Fitting a nanobody to a strand of a spore coat U domain

A glycine, the only residue without a side chain, lies in a strand of this target, the spore coat protein U domain-containing protein from Alphaproteobacteria. That strand and the loops nearby form the site for our binder, a nanobody. Every structure and binding effect here is a model prediction, and experiments could disagree.

The target sequence: MQLSKVAALALIASCPSLLSVSRAAAVSECSISGTLADWGENSTADIDLTSGGSCQLPIKIRGTVSGSDISQKPSHGKLKRLNLSTFEYKAKAKYKGSDTFAIKATGQGPTASGTSVITVHATIK

The starting nanobody: QVQLQESGGGLVQTGGSLRLSCKASGRTFSSYDMAWSRQAPGKQREFVASINTTGSITYYSGSVKGRFTVSRDNAKETVYLQMNDLKPEDSAVYYCAAGSKSDGTYDEADVDYWGRGTQVTVSS

Predicted structure:
């Protein structure tokens, strides 16, 4: 008695490789992601921009801003106050990496009053 | 006039995920800032997330930042809320909101249109 063995093992073991689509996305000038906070609460924001790009940064705390200033200067760009409630960050040309700065604001709203520090983390590409 | 219709709610286990959609119809969707709010029984409605007209500026409540992501597709006239790592305290009716002020800040007094809401229930 002959044992016939047909070894037809078709294992579909190909997990598709993780494909990184390398198409560059259309660059928006600046994107901002933050936590909504009240007066007397500190918060953070994350911004993404390109080298040499600019980002307008409104103070988005409910109510009225009564005072604002730069509390931590950036290391790889310039930060300036455009008005009491709006700042502008400009990343240094040709710099790619991270930067950090902070704005100190004082104000009054319907639920709180006080001073808030907004720390901004920039990713510059 | 804008009509807002939420979908994607349901029952999910703690640690699970849901994606809410809000389809707008009527006037130009791309002119509106959009937001998500939620209300649990016996609680005041609270802010969840907001997104400006272009999608370049987003805000989150502290309780959801890092777990929820708001996005929009202006061609489809739809705003989304991706909810990850859901907790029982996320259980609520979720409302889509539209406002014509384009500063990216959420203020309930500035909402022009509200959706009907969709129920999200997170079980232990």
């Amino acid at each position: 008695m002959q044992l016939s063995k047909v070894a037809a093992l078709a294992l579909i073991a190909s997990c598709p490789s993780l494909l990184s689509v390398s198409r560059a996305a259309a660059v928006s000038e600046c994107s901002i992601s933050g936590t909504l906070a009240d007066w007397g609460e500190n918060s953070t924001a994350d911004i993404d921009l390109t080298s040499g790009g600019s980002c307008q940064l409104p103070i988005k705390i409910r109510g009225t801003v009564s005072g604002s200033d730069i509390s931590q200067k950036p290391s790889h760009g310039k930060l300036k106050r455009l008005n009491l409630s709006t700042f502008e960050y400009k990343a240094k040309a040709k710099y790619k990496g991270s930067d950090t700065f902070a704005i100190k604001a004082t104000g009054q709203g319907p639920t709180a009053s006080g001073t808030s520090v907004i720390t901004v983390h920039a990713t510059i590409k | 006039q804008v009509q807002l219709q939420e979908s994607g709610g349901g029952l999910v286990q703690t640690g699970g995920s849901l994606r809410l959609s809000c389809k707008a119809s009527g006037r130009t969707f791309s002119s509106y800032d959009m937001a998500w709010s939620r209300q649990a029984p016996g609680k005041q409605r609270e802010f969840v997330a907001s997104i400006n007209t272009t999608g370049s500026i987003t805000y989150y409540s502290g309780s959801v930042k890092g777990r929820f992501t708001v996005s929009r597709d202006n061609a489809k006239e739809t705003v989304y809320l991706q909810m990850n790592d859901l907790k029982p305290e996320d259980s609520a009716v979720y409302y889509c909101a539209a406002g014509s002020k384009s500063d990216g800040t959420y203020d309930e007094a500035d909402v022009d249109y509200w959706g009907r809401g969709t129920q999200v229930t997170v079980s232990s």

Numbering runs sequentially along each chain, with no antibody scheme. At the start, the binder's CDR2 loop lies along the target strand, with backbone hydrogen bonds from Ser56, Thr58 and framework Tyr60 to the target's Ile32, Gly34 and Leu36. In CDR3, Asp103 and Asp107 form salt bridges with the target's Lys60 and Arg62. All replacements are in the binder, and each variant is compared with the working design, the best one so far.

Is Thr58Ile/Thr105Glu predicted to enhance affinity, harm it or leave it alone? To harm it badly. In CDR2, Thr58 makes backbone hydrogen bonds with the target's Ile32 and Gly34 and also hydrogen bonds to Ser33, while Thr105 in CDR3 rests against the target's Lys60. The variant adds bulk at the first position and a negative charge at the second, and it cannot be placed reliably on the target. Either replacement could be responsible.

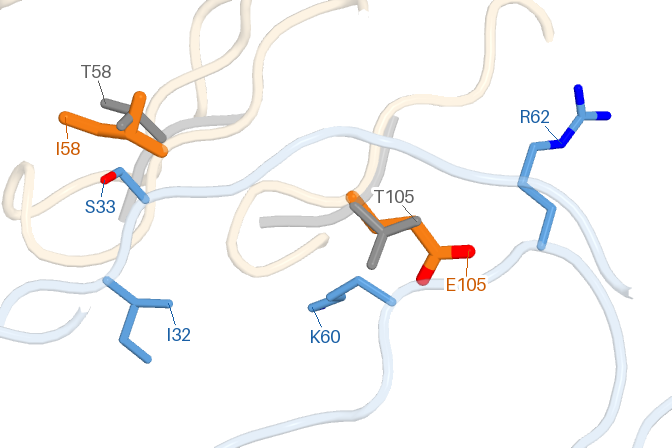
Thr58Ile/Thr105Glu near the target's Ile32, Ser33, Lys60 and Arg62, with old side chains in gray, new ones in orange and target residues in blue. These views use one predicted model apiece and draw its polar contacts as dashes; the discussion ignores those that don't recur across predictions.

Does Ile57Val/Tyr59Phe do anything to predicted binding? Not really, it is about neutral. Both CDR2 residues keep their partners on the target: Val57 touches Ile32, and Phe59 lies against Gly34 and Lys60. Together they shed a methyl group and a hydroxyl, so neither group seems essential. The starting sequence remains the working design.

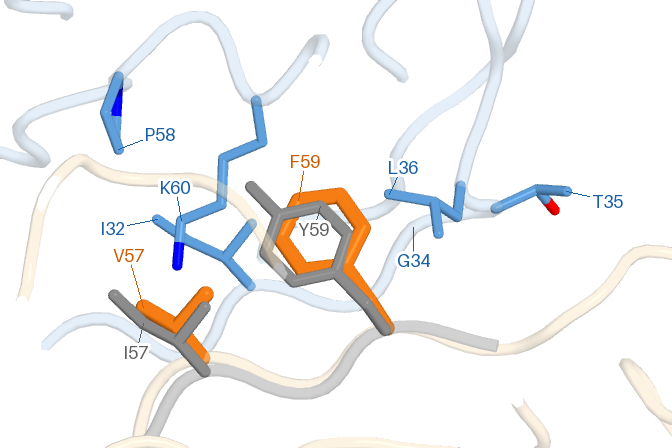
Ile57Val/Tyr59Phe beside the target's Ile32, Gly34 and Lys60.

If you tried Tyr59Lys, what would you anticipate for binding? The prediction is a steep decline. Tyr59 lays a flat ring against the target's Gly34 and Lys60, whereas the lysine variant finds no dependable binding position. A flexible chain probably covers the glycine poorly, and its positive charge may be unwelcome beside another lysine.

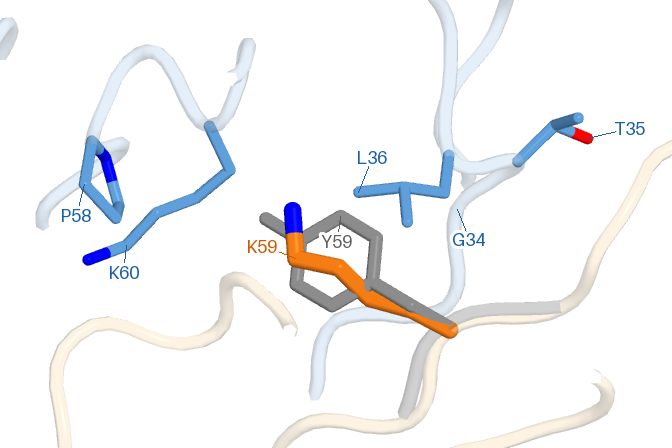
Tyr59Lys overlaid on the working design's pose, by the target's Gly34, Thr35 and Lys60.

After Thr58Val, how well is the nanobody expected to bind? Better than before. Valine has nearly the shape of threonine, with a methyl in place of the hydroxyl. The backbone hydrogen bonds to the target's Ile32 and Gly34 remain, and the hydrogen bond to Ser33 becomes a packing contact. A snug nonpolar fit seems to be worth more here than that polar bond, and Val58 joins the working design.

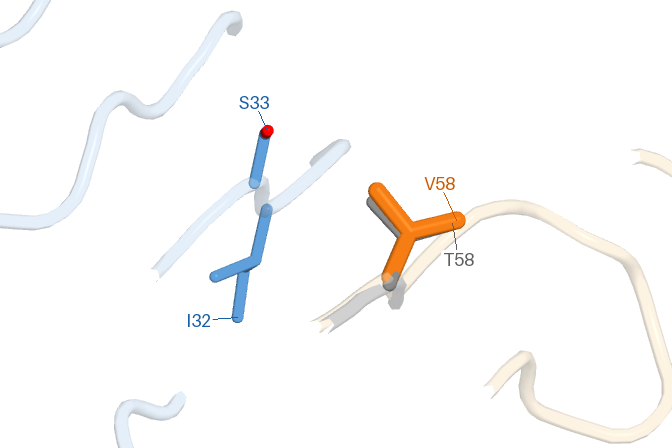
Thr58Val next to the target's Ile32 and Ser33.

How should we classify the computed effect of Ile57Asn on affinity? As strongly detrimental. Ile57 makes a hydrophobic contact with the target's Ile32, and with asparagine there the complex no longer takes a trustworthy shape. Since valine was tolerated in an earlier pair, the likely requirement is a nonpolar side chain, which an amide cannot supply.

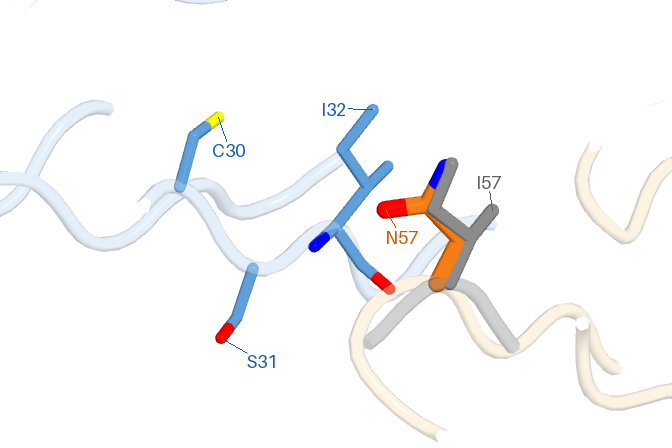
Ile57Asn near the target's Cys30, Ser31 and Ile32.

Does Tyr59His change predicted binding at all? Yes, it weakens it greatly. In the working design, Tyr59 covers the target's Gly34, Thr35 and Lys60, but the histidine variant has no well-defined place on the target. Histidine is smaller and more polar than tyrosine or phenylalanine, so simply having a ring appears not to be enough.

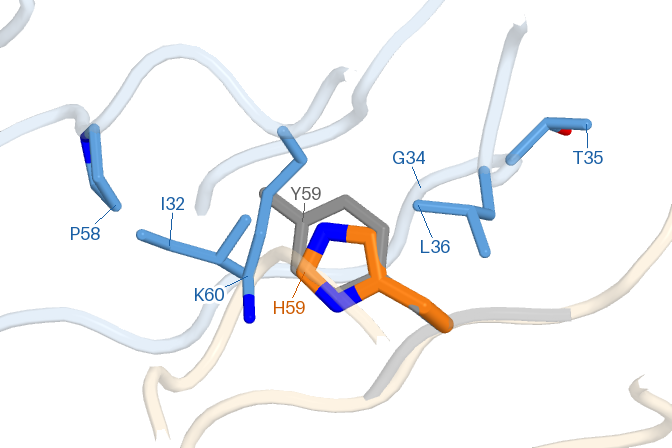
Tyr59His overlaid on the working design's pose, with the target's Gly34, Thr35 and Lys60.

What would you expect from Ser56Arg/Thr105Ser? A predicted improvement. Like the serine before it, Arg56 in CDR2 pairs its backbone with the target's Ile32, but it also reaches Ser28, lying against that residue and hydrogen bonding to its backbone. Ser105 keeps threonine's contact with the target's Lys60, and the binder's framework Lys65 gains a hydrogen bond to the target's Thr35. Arginine's reach is an appealing explanation, though this variant cannot divide the credit. Both replacements enter the working design.

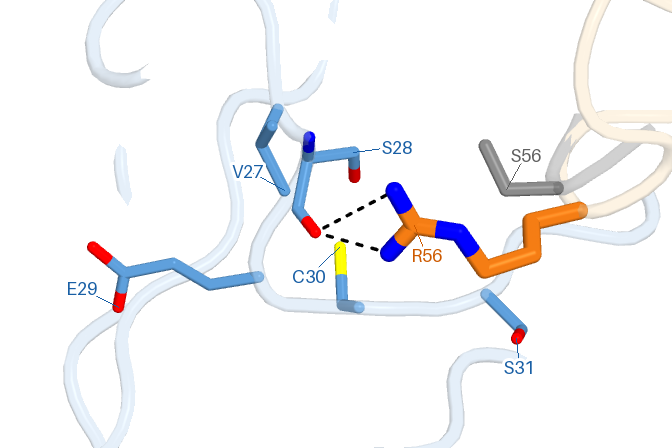
Ser56Arg beside the target's Ser28, Glu29, Cys30 and Ser31.

With Arg56Asp/Tyr106Ile, how well does the binder hold on? Much less well, by prediction. Asp56 retains the backbone bond to the target's Ile32 but loses arginine's contacts with Ser28. In CDR3, Tyr106 only grazed the target's Leu36, and Ile106 has no lasting contact. The binder also shifts on the target. A short acid near the target's Glu29 is a plausible problem, but the second replacement may share the blame.

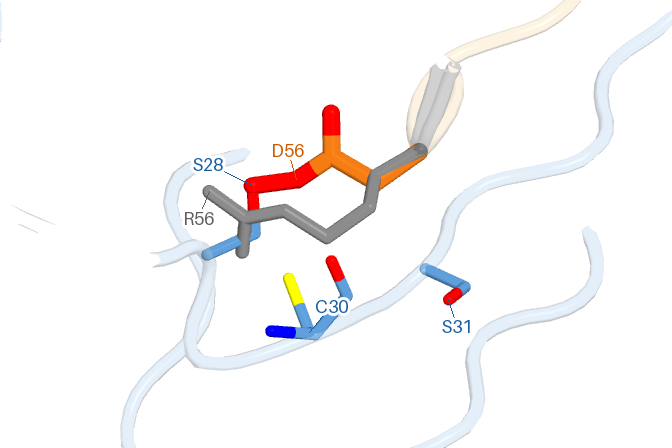
Arg56Asp near the target's Ser28, Cys30 and Ser31, with the old binder overlaid on the new pose.

Is the modelled effect of Arg56Phe enhancing, neutral or detrimental? Severely detrimental. Phenylalanine's rigid ring cannot donate the hydrogen bond that arginine makes to the backbone of the target's Ser28, and no convincing complex emerges. Size alone is apparently not what this position needs.

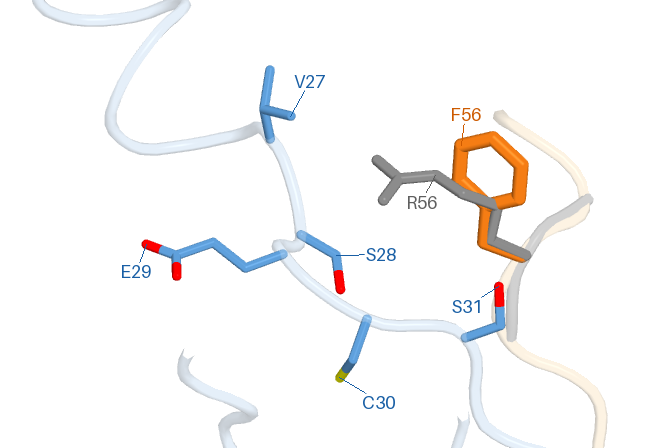
Arg56Phe overlaid on the working design's pose, by the target's Ser28, Glu29 and Cys30.

Does Arg56Tyr make a difference to predicted binding? Yes, it makes it far weaker. Tyr56 keeps the backbone bond to the target's Ile32 and leans on Glu29, giving up Ser28. The binder moves: its Lys65 gains a salt bridge with the target's Asp46 and its Asp107 touches Arg62, while its Ser105 leaves the target's Lys60. The new contacts evidently do not make up for the lost arginine and the altered fit.

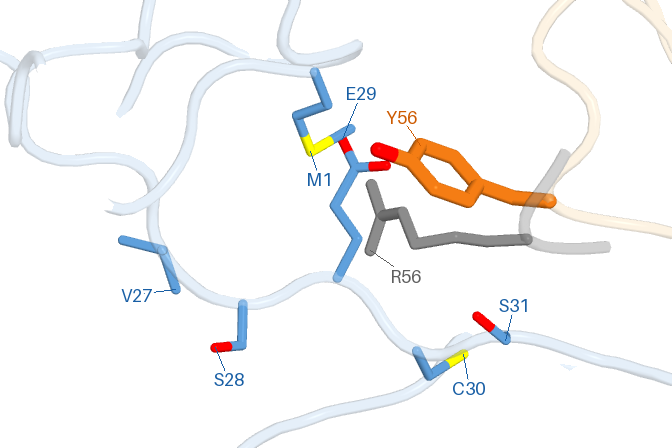
Arg56Tyr among the target's Ser28, Glu29 and Cys30.

If you made Tyr59Trp, what outcome would you anticipate? A large gain in predicted binding. Trp59 keeps tyrosine's contacts with the target's Gly34, Thr35 and Lys60 and extends to Ile32 and Pro58. Glycine leaves room for a flat ring to approach the backbone, and the broad indole probably fills that space more completely. The binder's Lys65 loses its hydrogen bond to Thr35 and Ser105 eases away from the target's Lys60, apparently at an affordable cost. Trp59 is carried forward.

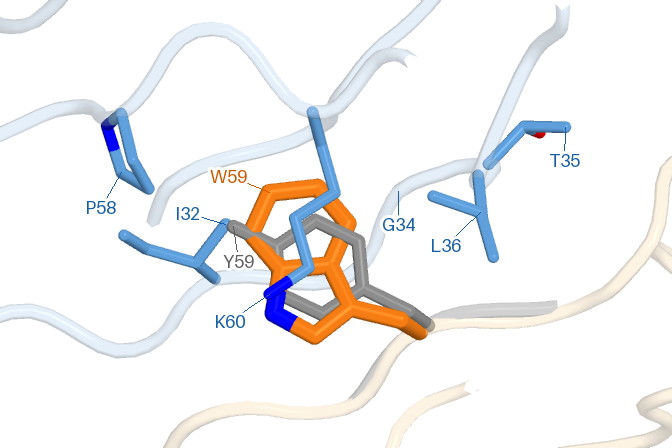
Tyr59Trp against the target's Ile32, Gly34, Thr35, Pro58 and Lys60.

After Gly104Tyr/Ser105Arg in CDR3, how well is the nanobody predicted to bind? Less well than before. The backbone of Gly104 hydrogen bonds to the target's Arg62, and Tyr104 trades this for contact with Lys60. Ser105 brushed the target's Leu36 and Lys60, while Arg105 settles against nothing. The salt bridge from the binder's Asp103 to Lys60 also disappears. Losing a flexible glycine could reshape the loop, and arginine could be repelled by this basic patch, but the two effects cannot be separated.

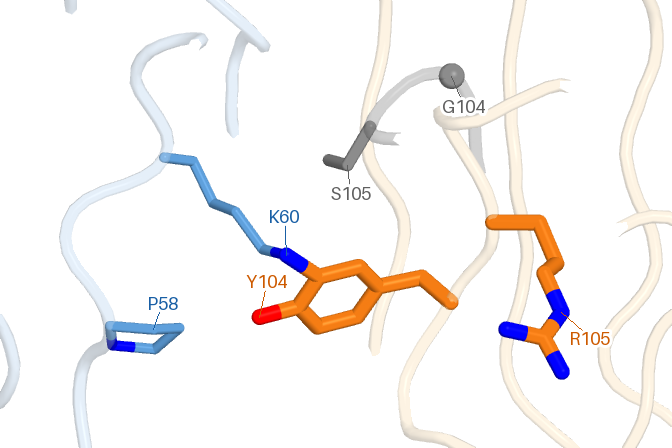
Gly104Tyr/Ser105Arg near the target's Pro58 and Lys60, with the old binder overlaid on the new pose.

Where does Val58Ile fall in its predicted effect on affinity? It is strongly detrimental. The backbone bonds to the target's Ile32 and Gly34 survive, but valine's contact with Ser33 does not. Next door, the binder's Ile57 loses Ile32, and Arg56 leaves the target's Glu29, where it now rests in the working design, for the backbone of Ser28. One extra carbon seems enough to disturb the fit along the strand, which may also help explain the earlier Thr58Ile/Thr105Glu result.

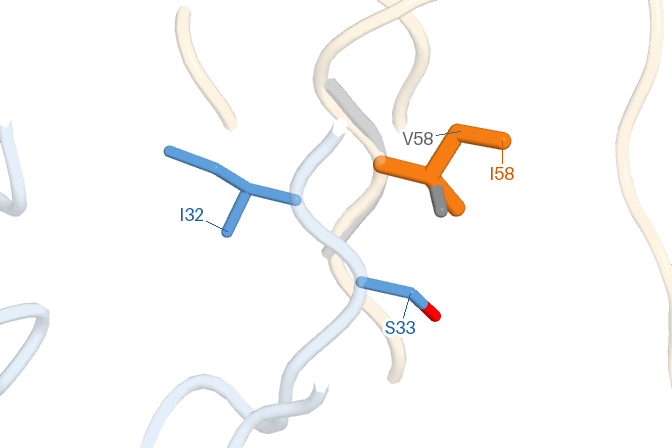
Val58Ile beside the target's Ile32 and Ser33.

Does Arg56Trp do anything to computed binding? Yes, it weakens it sharply. Arg56 lies against the target's Glu29 while its backbone bonds to Ile32, and the tryptophan variant gives no reliable arrangement of the two proteins. As with phenylalanine and tyrosine, a stiff, uncharged ring seems a poor substitute for a flexible positive side chain near a glutamate.

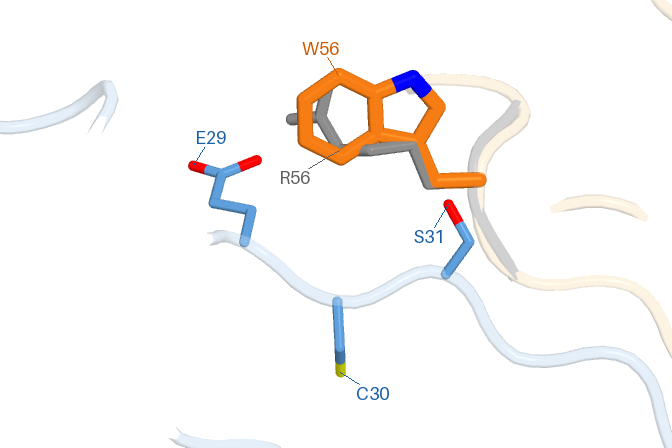
Arg56Trp overlaid on the working design's pose, near the target's Glu29, Cys30 and Ser31.

And what would you anticipate from Arg56Val? A large predicted decline. Valine preserves the backbone bond to the target's Ile32 but loses the contact with Glu29. Bulk therefore cannot be the whole story at this position: what the rings and valine all lack is arginine's combination of reach, hydrogen bond donors and positive charge.

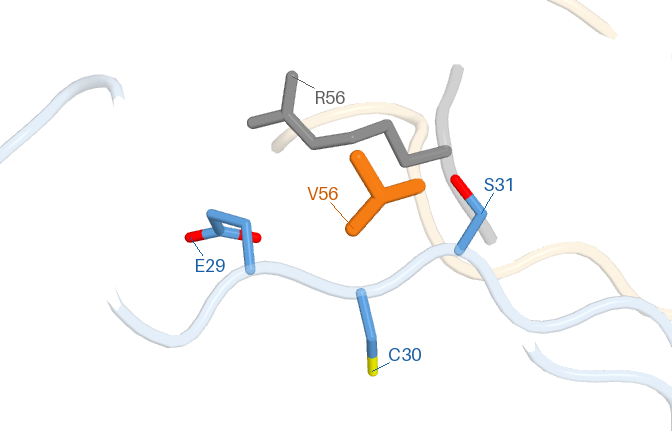
Arg56Val by the target's Glu29, Cys30 and Ser31.

How well should the binder do after Ser105Thr, which restores the starting residue? It is predicted to bind less well. Serine lightly touches the target's Leu36 and Lys60, and threonine keeps only a faint contact with Lys60. Such marginal contacts do not really explain the loss. The result does caution against giving Arg56 all the credit for the earlier gain from Ser56Arg/Thr105Ser.

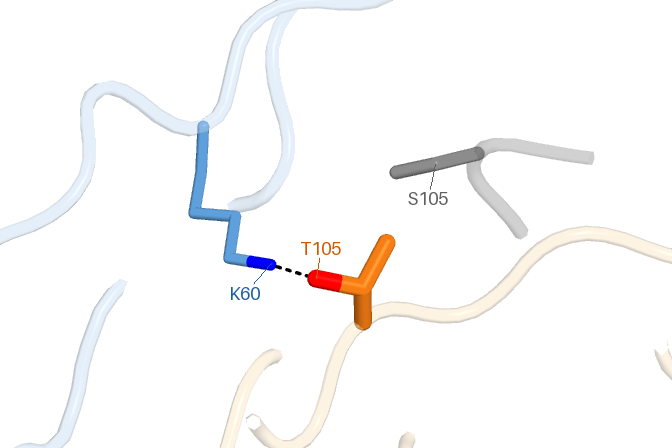
Ser105Thr near the target's Lys60, with the old binder overlaid on the new pose.

Is Ser105Met expected to be enhancing, neutral or detrimental for affinity? Detrimental. Methionine gives up serine's light contacts and finds no stable partner on the target, although the binder's Asp103 gains a backbone hydrogen bond to the target's Lys60 and its Tyr106 settles against Leu36. The contacts give no clear cause, but a small residue may suit the shape of CDR3 better.

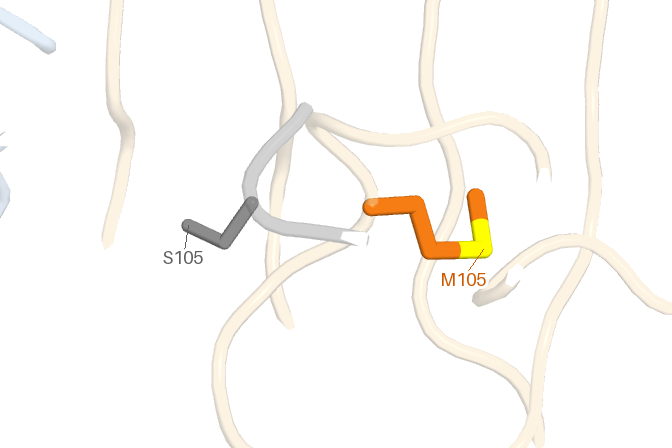
Ser105Met with the old binder overlaid on the new pose and no target residue close enough to draw.

Does Arg56Tyr/Trp59Gly alter predicted binding? Yes, it weakens it drastically, leaving no credible bound position. The variant removes both the arginine beside the target's Glu29 and the indole spanning Ile32, Gly34, Thr35, Pro58 and Lys60. Tyr56 already fared badly alone, so the cost of Gly59 is not isolated, although a glycine has nothing with which to cover that surface.

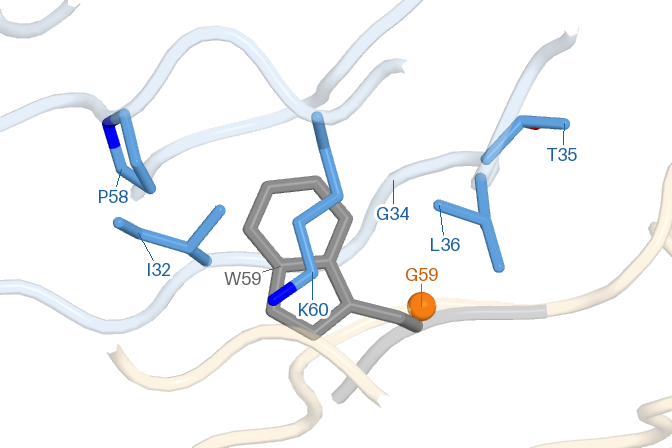
Trp59Gly overlaid on the working design's pose, with the target's Ile32, Gly34, Thr35, Pro58 and Lys60.

The best design overall carries Ser56Arg/Thr58Val/Tyr59Trp/Thr105Ser. It is predicted to bind far better than the starting nanobody, and its interface is modelled with confidence.

Its sequence: QVQLQESGGGLVQTGGSLRLSCKASGRTFSSYDMAWSRQAPGKQREFVASINTTGRIVWYSGSVKGRFTVSRDNAKETVYLQMNDLKPEDSAVYYCAAGSKSDGSYDEADVDYWGRGTQVTVSS

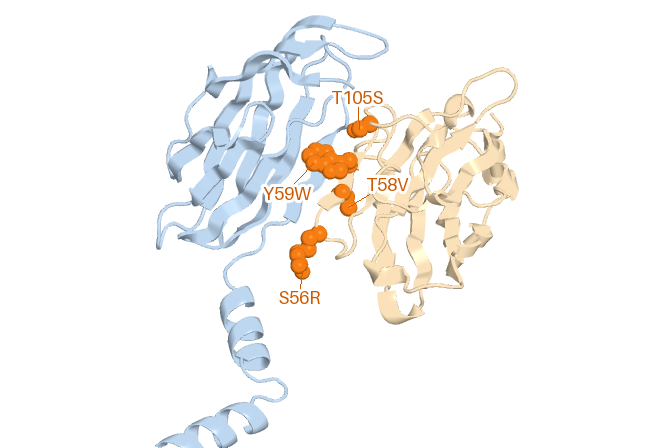
The whole final complex, with the target in pale blue, the binder in pale orange and side chains that differ from the start as orange spheres.

So what does this target want? The predictions favor a binder that pairs its backbone with the target's Ile32, Gly34 and Leu36, through positions 56, 58 and 60. Along that stretch, they favor arginine at 56 to reach the target's Ser28 and Glu29, a branched nonpolar residue at 57 against Ile32, and compact valine at 58 against Ser33. Position 59 does best with a broad aromatic ring over Gly34, and tryptophan there brings the largest predicted gain.

Around this core, the best design keeps framework Phe47 against the target's Leu36 and Lys65 in a salt bridge with Asp46, though neither was varied. In CDR3, Asp103 and Gly104 meet the target's Lys60 and Arg62, and serine is the favored residue at 105. The predictions argue against rings, valine and probably an acid at 56, asparagine at 57, isoleucine at 58, lysine or histidine at 59, and side chains larger than serine at 105.